Substitutions in a minibinder against a C39 family peptidase

The target is a C39 family peptidase from Leuconostoc.

Target sequence: LDSRWANHPFNDYTMGPAGCVPTSIAMVLNGSYGIPVNPDNVRGVMNNISTSSYGATGIDLINTVHYYGRQVEQINTVARTAQLLQQGVPVIFYVNVANGIGHAIATYGYSNGATQVYDPYSRYYFNGWYDLNYLSNTLSRDPADWNAGRPVFAIM

Starting binder sequence: MKLADARVRAEIDAAVDELAEEYVRRNAYPELFDRLIALARRVAERLGVAGDPEERRAVKRYIFEHASRRLSELLQ

All structures and binding outcomes here are predictions, with no experimental measurements behind them.

Q: With the substitution R35Q, would the binder hold onto the target more firmly?

A: Yes, far more firmly, by prediction. Binder position 35, on helix 2, makes no lasting target contact as either arginine or glutamine. Elsewhere, binder L75 gains a backbone hydrogen bond to target Q71, while binder R57 loses its salt bridge to target D12. These shifts do not readily explain so large a gain. The variant becomes the working design, on which the next step builds.

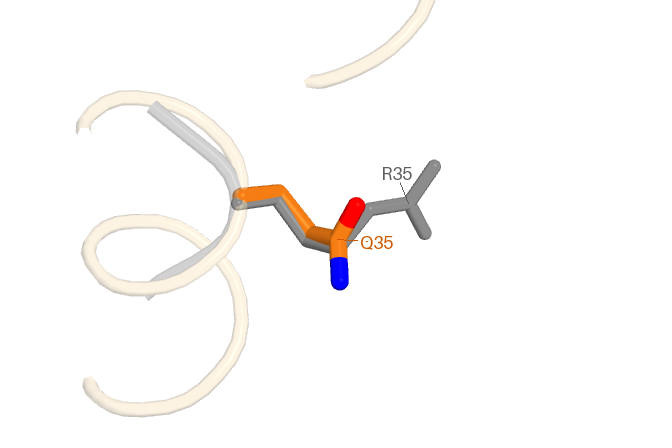
R35Q, with no target residue near enough to draw; close-ups show old side chains in gray, new ones in orange and target residues in blue. Dashes in these pictures mark polar contacts in a single prediction; the description keeps to bonds found in a majority of the models.

Q: How does S72R change affinity for the target?

A: It is predicted to lower it sharply. Binder S72, on helix 3, only grazes target I62 and H66, and with arginine the binder cannot be placed reliably. A long, charged side chain may be hard to accommodate here. Serine stays.

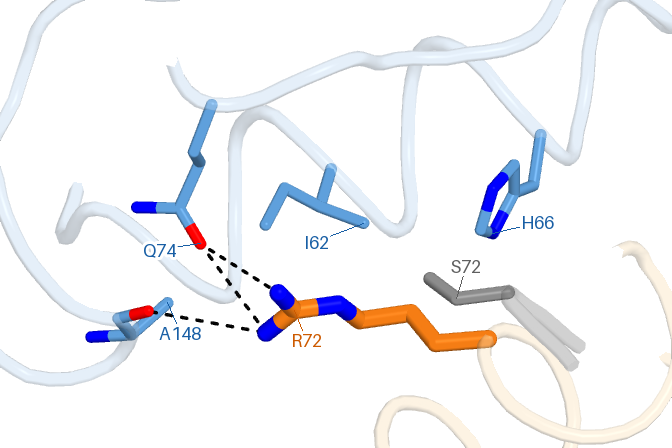
S72R beside target I62, H66, Q74 and A148.

Q: Is F64Y with A67K enhancing, neutral or detrimental for affinity?

A: Strongly detrimental, as modelled. On helix 3, binder F64 rests against target I49 and T51 and hydrogen bonds through its backbone to target N63, which binder A67 just brushes. The variant has no trustworthy bound structure and is dropped. Burying a hydroxyl or a charge could be costly, but neither substitution is isolated.

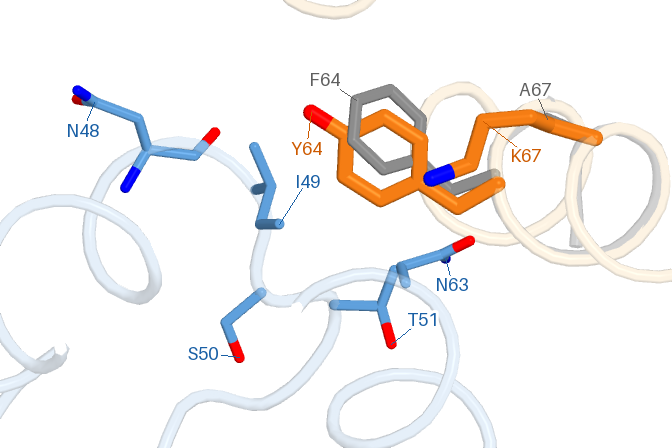
F64Y and A67K overlaid on the earlier pose, near target I49, T51 and N63.

Q: What does E65M do to affinity for the target?

A: It lowers the predicted affinity. Glutamate and methionine at this helix 3 position both lie against target I59, but binder S68 loses its contact with that residue. A greasier side chain thus adds no new partner and may disturb a neighbor. E65 is kept.

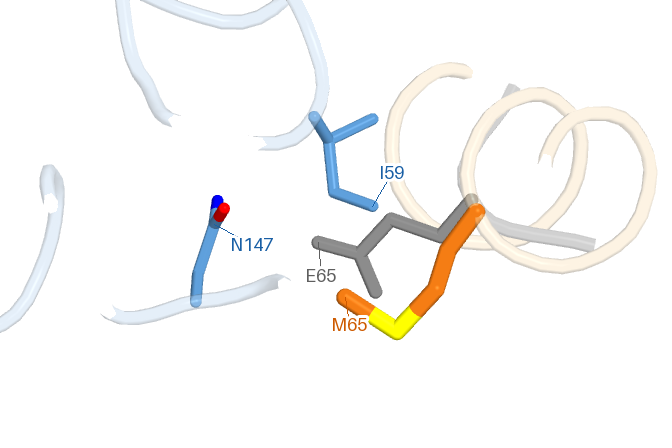
E65M beside target I59 and N147.

Q: Does the variant with R61Y and L75F gain or lose affinity?

A: It is expected to lose a great deal. On helix 3, binder R61 touches target T51, while binder L75 meets target H66 and Q71. With aromatic rings at both positions, no reliable complex emerges. Either ring may be too bulky or rigid, and neither is kept.

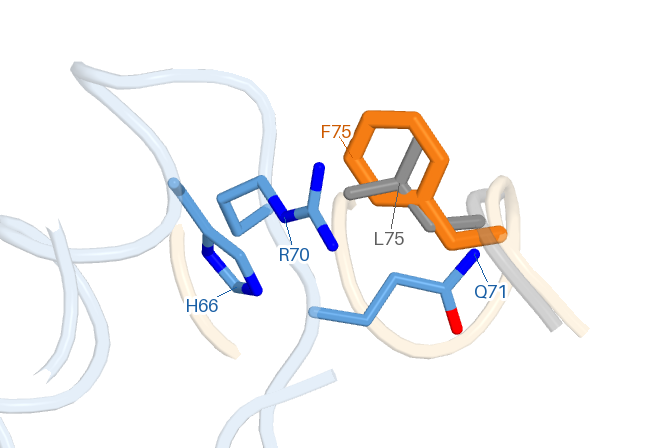
L75F overlaid on the earlier pose, near target H66, R70 and Q71.

Q: Would R57L with S68T make binding weaker or stronger than in the working design?

A: Weaker, the prediction says. On helix 3, binder R57 only skims the target's T51 to S53 loop, whereas leucine settles against T51. Binder T68 trades serine's contact with target I59 for target I62 and a hydrogen bond to N63. Binder R61 gains a hydrogen bond to the target T51 backbone, but binder I37 parts from target N48. The added contacts do not explain the decline, and the pair is dropped.

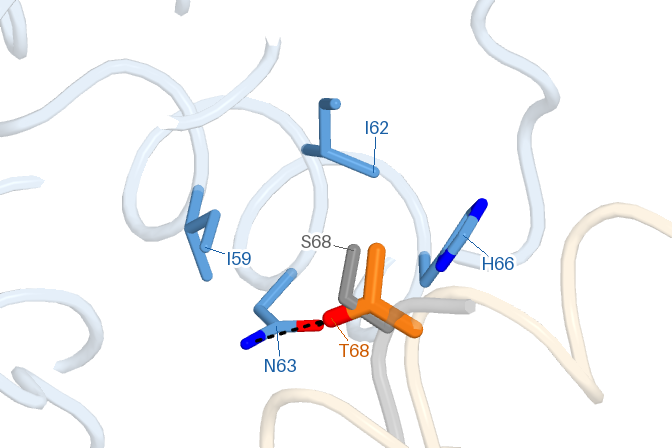
S68T among target I59, I62, N63 and H66.

Q: Would the binder grip the target more firmly with F33Y and S68N?

A: No, far less firmly, as computed. Binder F33, on helix 2, nestles among target I49, N63, H66 and Y67, and binder S68 touches target I59. The variant yields no dependable structure, so this step cannot show which substitution does the harm. The working design stands.

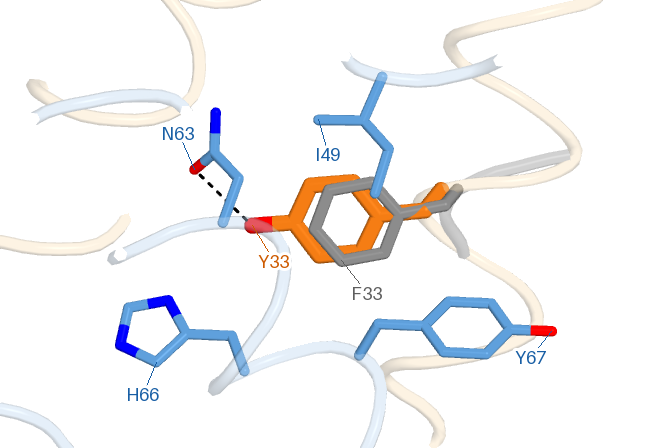
F33Y among target I49, N63, H66 and Y67.

Q: How do K60A and L75Y together change affinity?

A: They are predicted to lower it greatly. Binder K60, on helix 3, lies along target I49 and hydrogen bonds to the backbone of target N48 and S50. Alanine cannot make those side-chain bonds, and tyrosine may crowd target H66 and Q71. Either could explain why no convincing complex forms. Both are discarded.

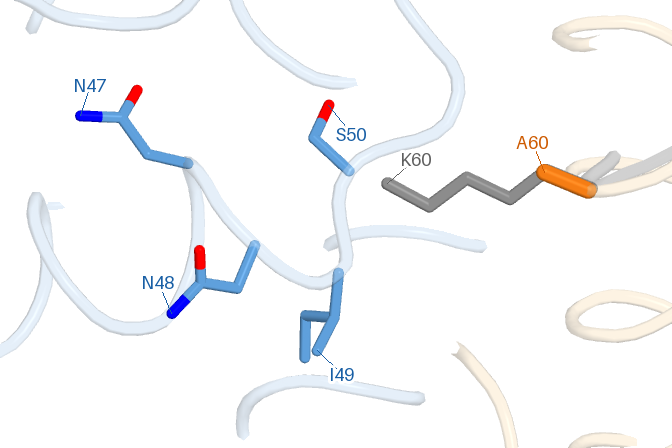
K60A overlaid on the earlier pose, near target N47, N48, I49 and S50.

Q: Would you class R57T with K60Q as enhancing, neutral or detrimental?

A: Highly detrimental to predicted binding. Binder R57 has little contact to lose, so suspicion falls on binder K60, although it is not changed alone. Glutamine is shorter and uncharged, and may not replace lysine's bonds to the target backbone. The variant's placement is uncertain, and it is set aside.

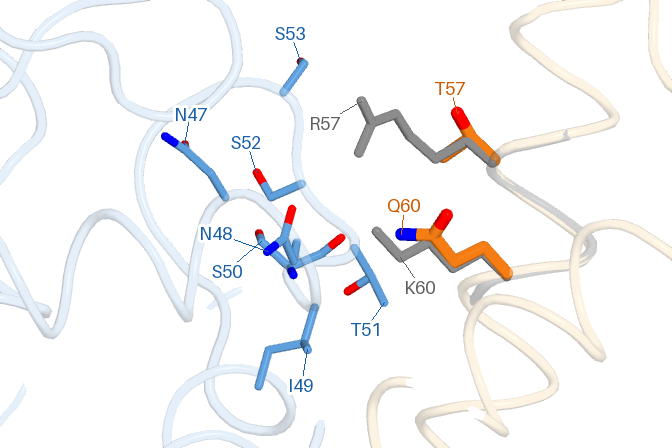
K60Q and R57T overlaid on the earlier pose, along target N47 through S53.

Q: What does R61L do to affinity?

A: It raises the computed affinity. Leucine keeps arginine's contact with target T51, while binder S68 slips off target I59. No new contact accounts for the gain, though a compact, uncharged side chain may suit the methyl group of target T51. R61L joins the working design.

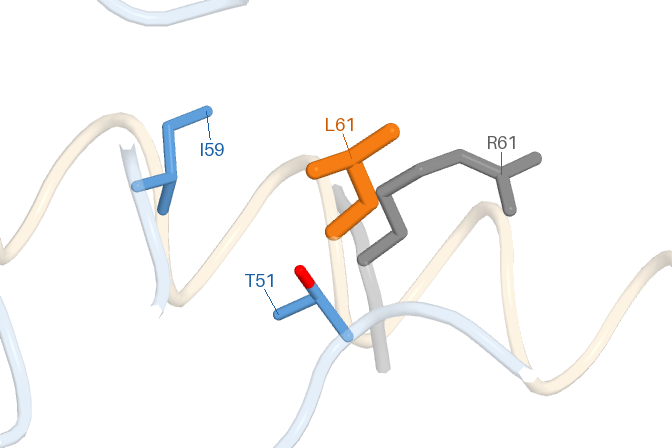
R61L beside target T51 and I59.

Q: Does the binder gain or lose affinity with I37M and L61Y?

A: It loses heavily in the prediction. Binder I37, on helix 2, touches target N48, and binder L61 touches target T51; the variant finds no reliable position. Tyrosine at 61 again accompanies a large loss, suggesting a poor fit for the ring, though methionine may contribute. Neither is carried forward.

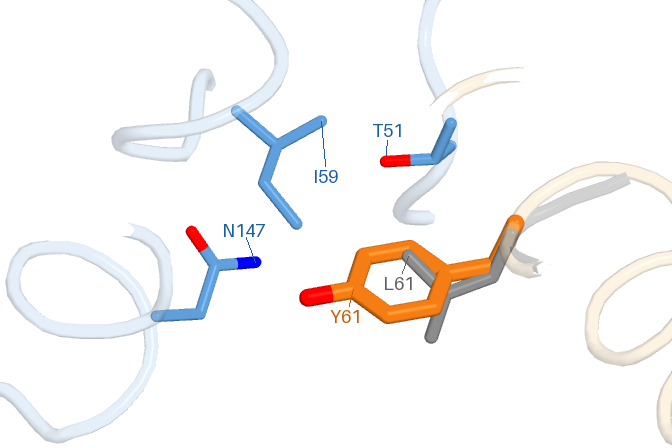
L61Y overlaid on the earlier pose, near target T51, I59 and N147.

Q: Would the variant with L71V and L75M bind more weakly or more strongly?

A: More strongly, as modelled. Near the end of helix 3, binder V71 keeps leucine's contact with target H66. Binder M75 retains target H66 and Q71, including the backbone hydrogen bond, and also reaches target G69 and R70. Target H66 gains packing from binder Y29 and a hydrogen bond from binder S72. Flexible methionine may follow the loop better, or smaller valine may let the helix settle. Both enter the working design.

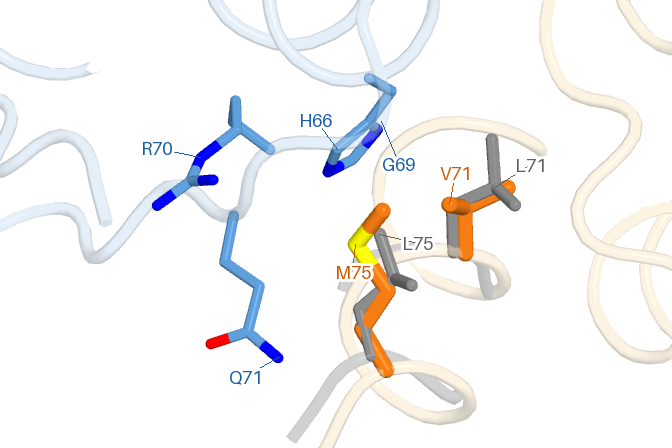
L75M and L71V beside target H66, G69, R70 and Q71.

Q: With S68T alone, would the binder hold on more firmly?

A: No, it is expected to hold less firmly. Binder S68 now touches target I62, and threonine touches both I59 and I62 of the target. The extra contact does not help, perhaps because threonine's branched side chain fits this space or the helix less comfortably. Serine remains.

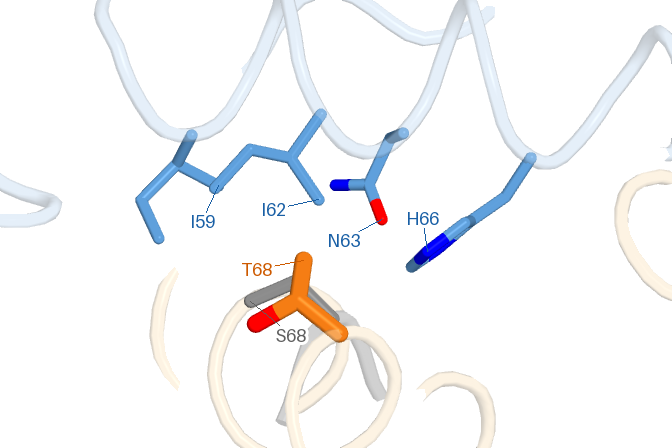
S68T beside target I59, I62, N63 and H66.

Q: How does F33Y alone change affinity?

A: It leaves predicted affinity about the same. Tyrosine preserves the ring's contacts with target I49, N63, H66 and Y67 and adds a hydrogen bond to N63, which may only repay the cost of taking its hydroxyl out of water. This points toward S68N in the earlier paired loss, although the working design has since changed. F33 stays.

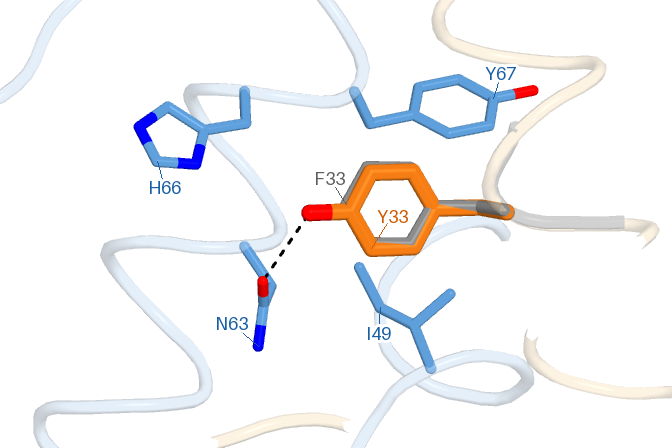
F33Y beside target I49, N63, H66 and Y67.

Q: Is L61F with S68R enhancing, neutral or detrimental?

A: Severely detrimental, by prediction. Binder L61 and S68 sit against target T51 and I62 respectively, and enlarging both leaves no credible bound arrangement. Crowding would fit the earlier results at either position, but the effects cannot be separated. The pair is dropped.

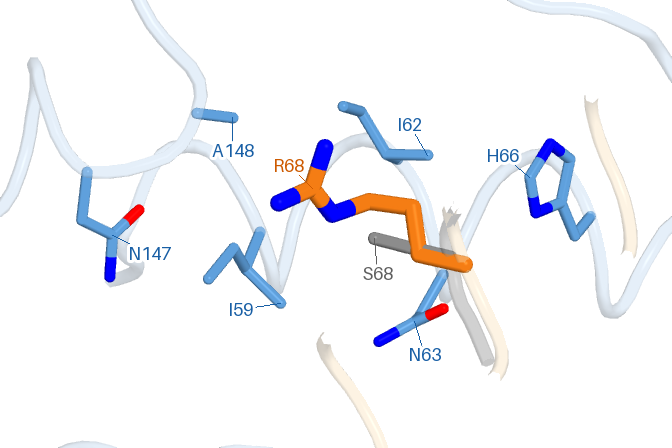
S68R overlaid on the earlier pose, near target I59, I62, N63 and H66.

Q: What does Y29L do to affinity?

A: It leaves the modelled affinity roughly unchanged. Binder Y29, on helix 2, covers target H66, Y67 and G69, and leucine gives up only G69. Hydrophobic packing seems sufficient here without a ring or hydroxyl. The working design keeps tyrosine.

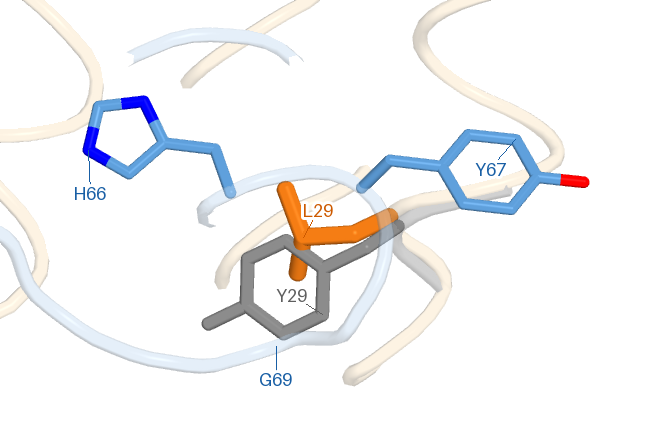
Y29L beside target H66, Y67 and G69.

Q: Does the variant with F64Y and S68N gain or lose affinity?

A: It loses much of its predicted affinity. Binder F64 lies on target I49 and T51, and binder S68 on target I62; the variant cannot be positioned with confidence. Each substitution has appeared in another large loss, and each may push a polar group against a hydrophobic surface. Neither is tested alone or kept.

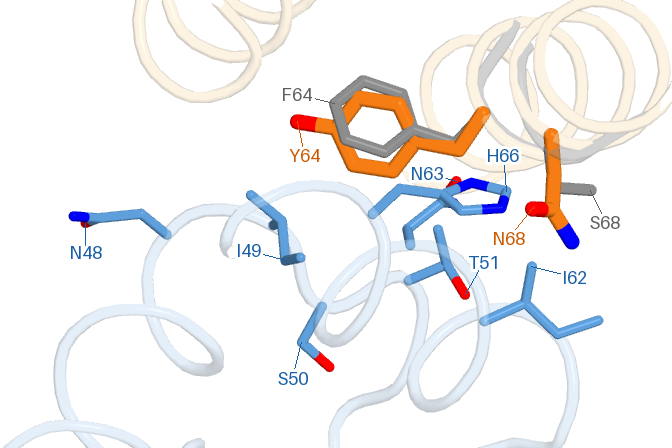
S68N and F64Y overlaid on the earlier pose, near target I49, T51, I62 and N63.

Q: Would L61A with F64L make binding weaker or stronger?

A: Stronger, as computed. Binder A61 still touches target T51, and binder L64 keeps target I49 and T51 along with the backbone hydrogen bond to N63. Binder S68 shifts from target I62 to I59, and binder R57 loses a contact with target T51. Smaller side chains may seat helix 3 better, though neither substitution can take sole credit. Both join the working design.

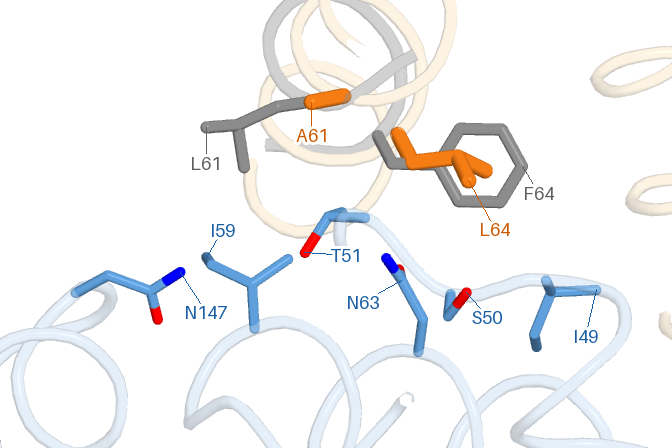
F64L and L61A near target I49, T51, I59 and N63.

Q: Would L64R let the binder hold the target more firmly?

A: No, the predicted hold is far weaker. Arginine puts a long, charged side chain where leucine meets target I49 and T51, and no dependable complex results. This site probably needs a nonpolar residue, so leucine stays.

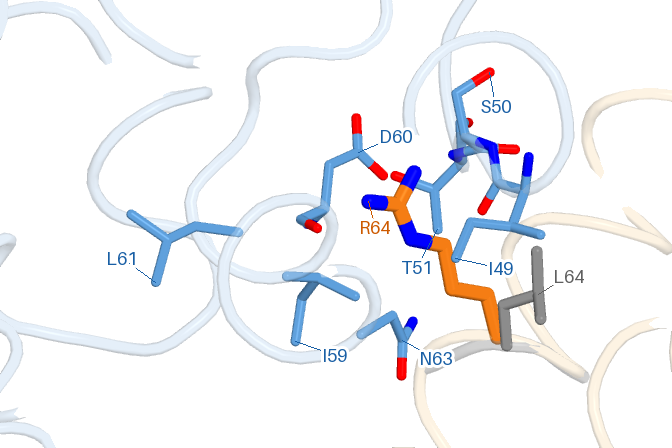
L64R overlaid on the earlier pose, near target I49, T51, I59 and N63.

The best design overall carries R35Q, R61A, F64L, L71V and L75M. Its interface is modelled with confidence, and it is predicted to bind far better than the starting binder.

Final binder sequence: MKLADARVRAEIDAAVDELAEEYVRRNAYPELFDQLIALARRVAERLGVAGDPEERRAVKAYILEHASRRVSELMQ

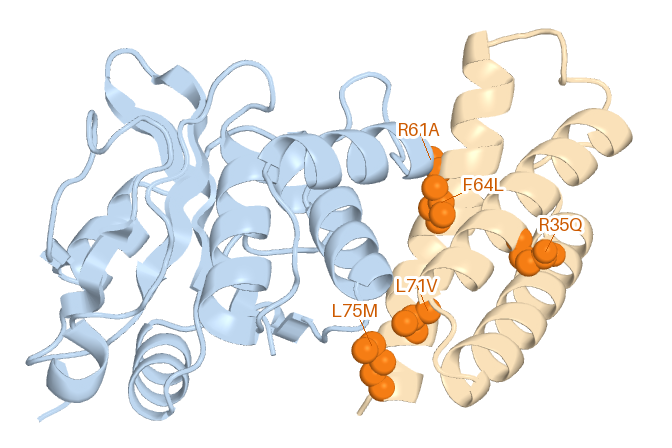
The final complex, with the target pale blue, the binder pale orange and side chains that differ from the start as orange spheres.

The predictions favor a binder whose helices 2 and 3 cover the target's I49 to T51 stretch, its helix from I59 to Y67 and the loop that follows. On binder helix 2, position 33 takes phenylalanine or tyrosine, position 29 takes tyrosine or leucine, and P30 rests on target Y67. Glutamine is strongly preferred to arginine at binder position 35, for reasons the contacts leave open.

On binder helix 3, the predictions favor keeping K60 for its bonds to the target backbone, E65 against target I59, and small serines at 68 and 72. They also favor two nonpolar pairs in the binder, each supported only as a pair: A61 with L64 beside target T51 and I49, and V71 with M75 around target H66 and the nearby loop.

In the binder, they argue against arginine at 64 or 72, methionine at 65 and threonine at 68. With less certainty, since these substitutions come paired with others, they also disfavor aromatic rings at 61 or 75, tyrosine at 64, asparagine or arginine at 68, and replacing K60.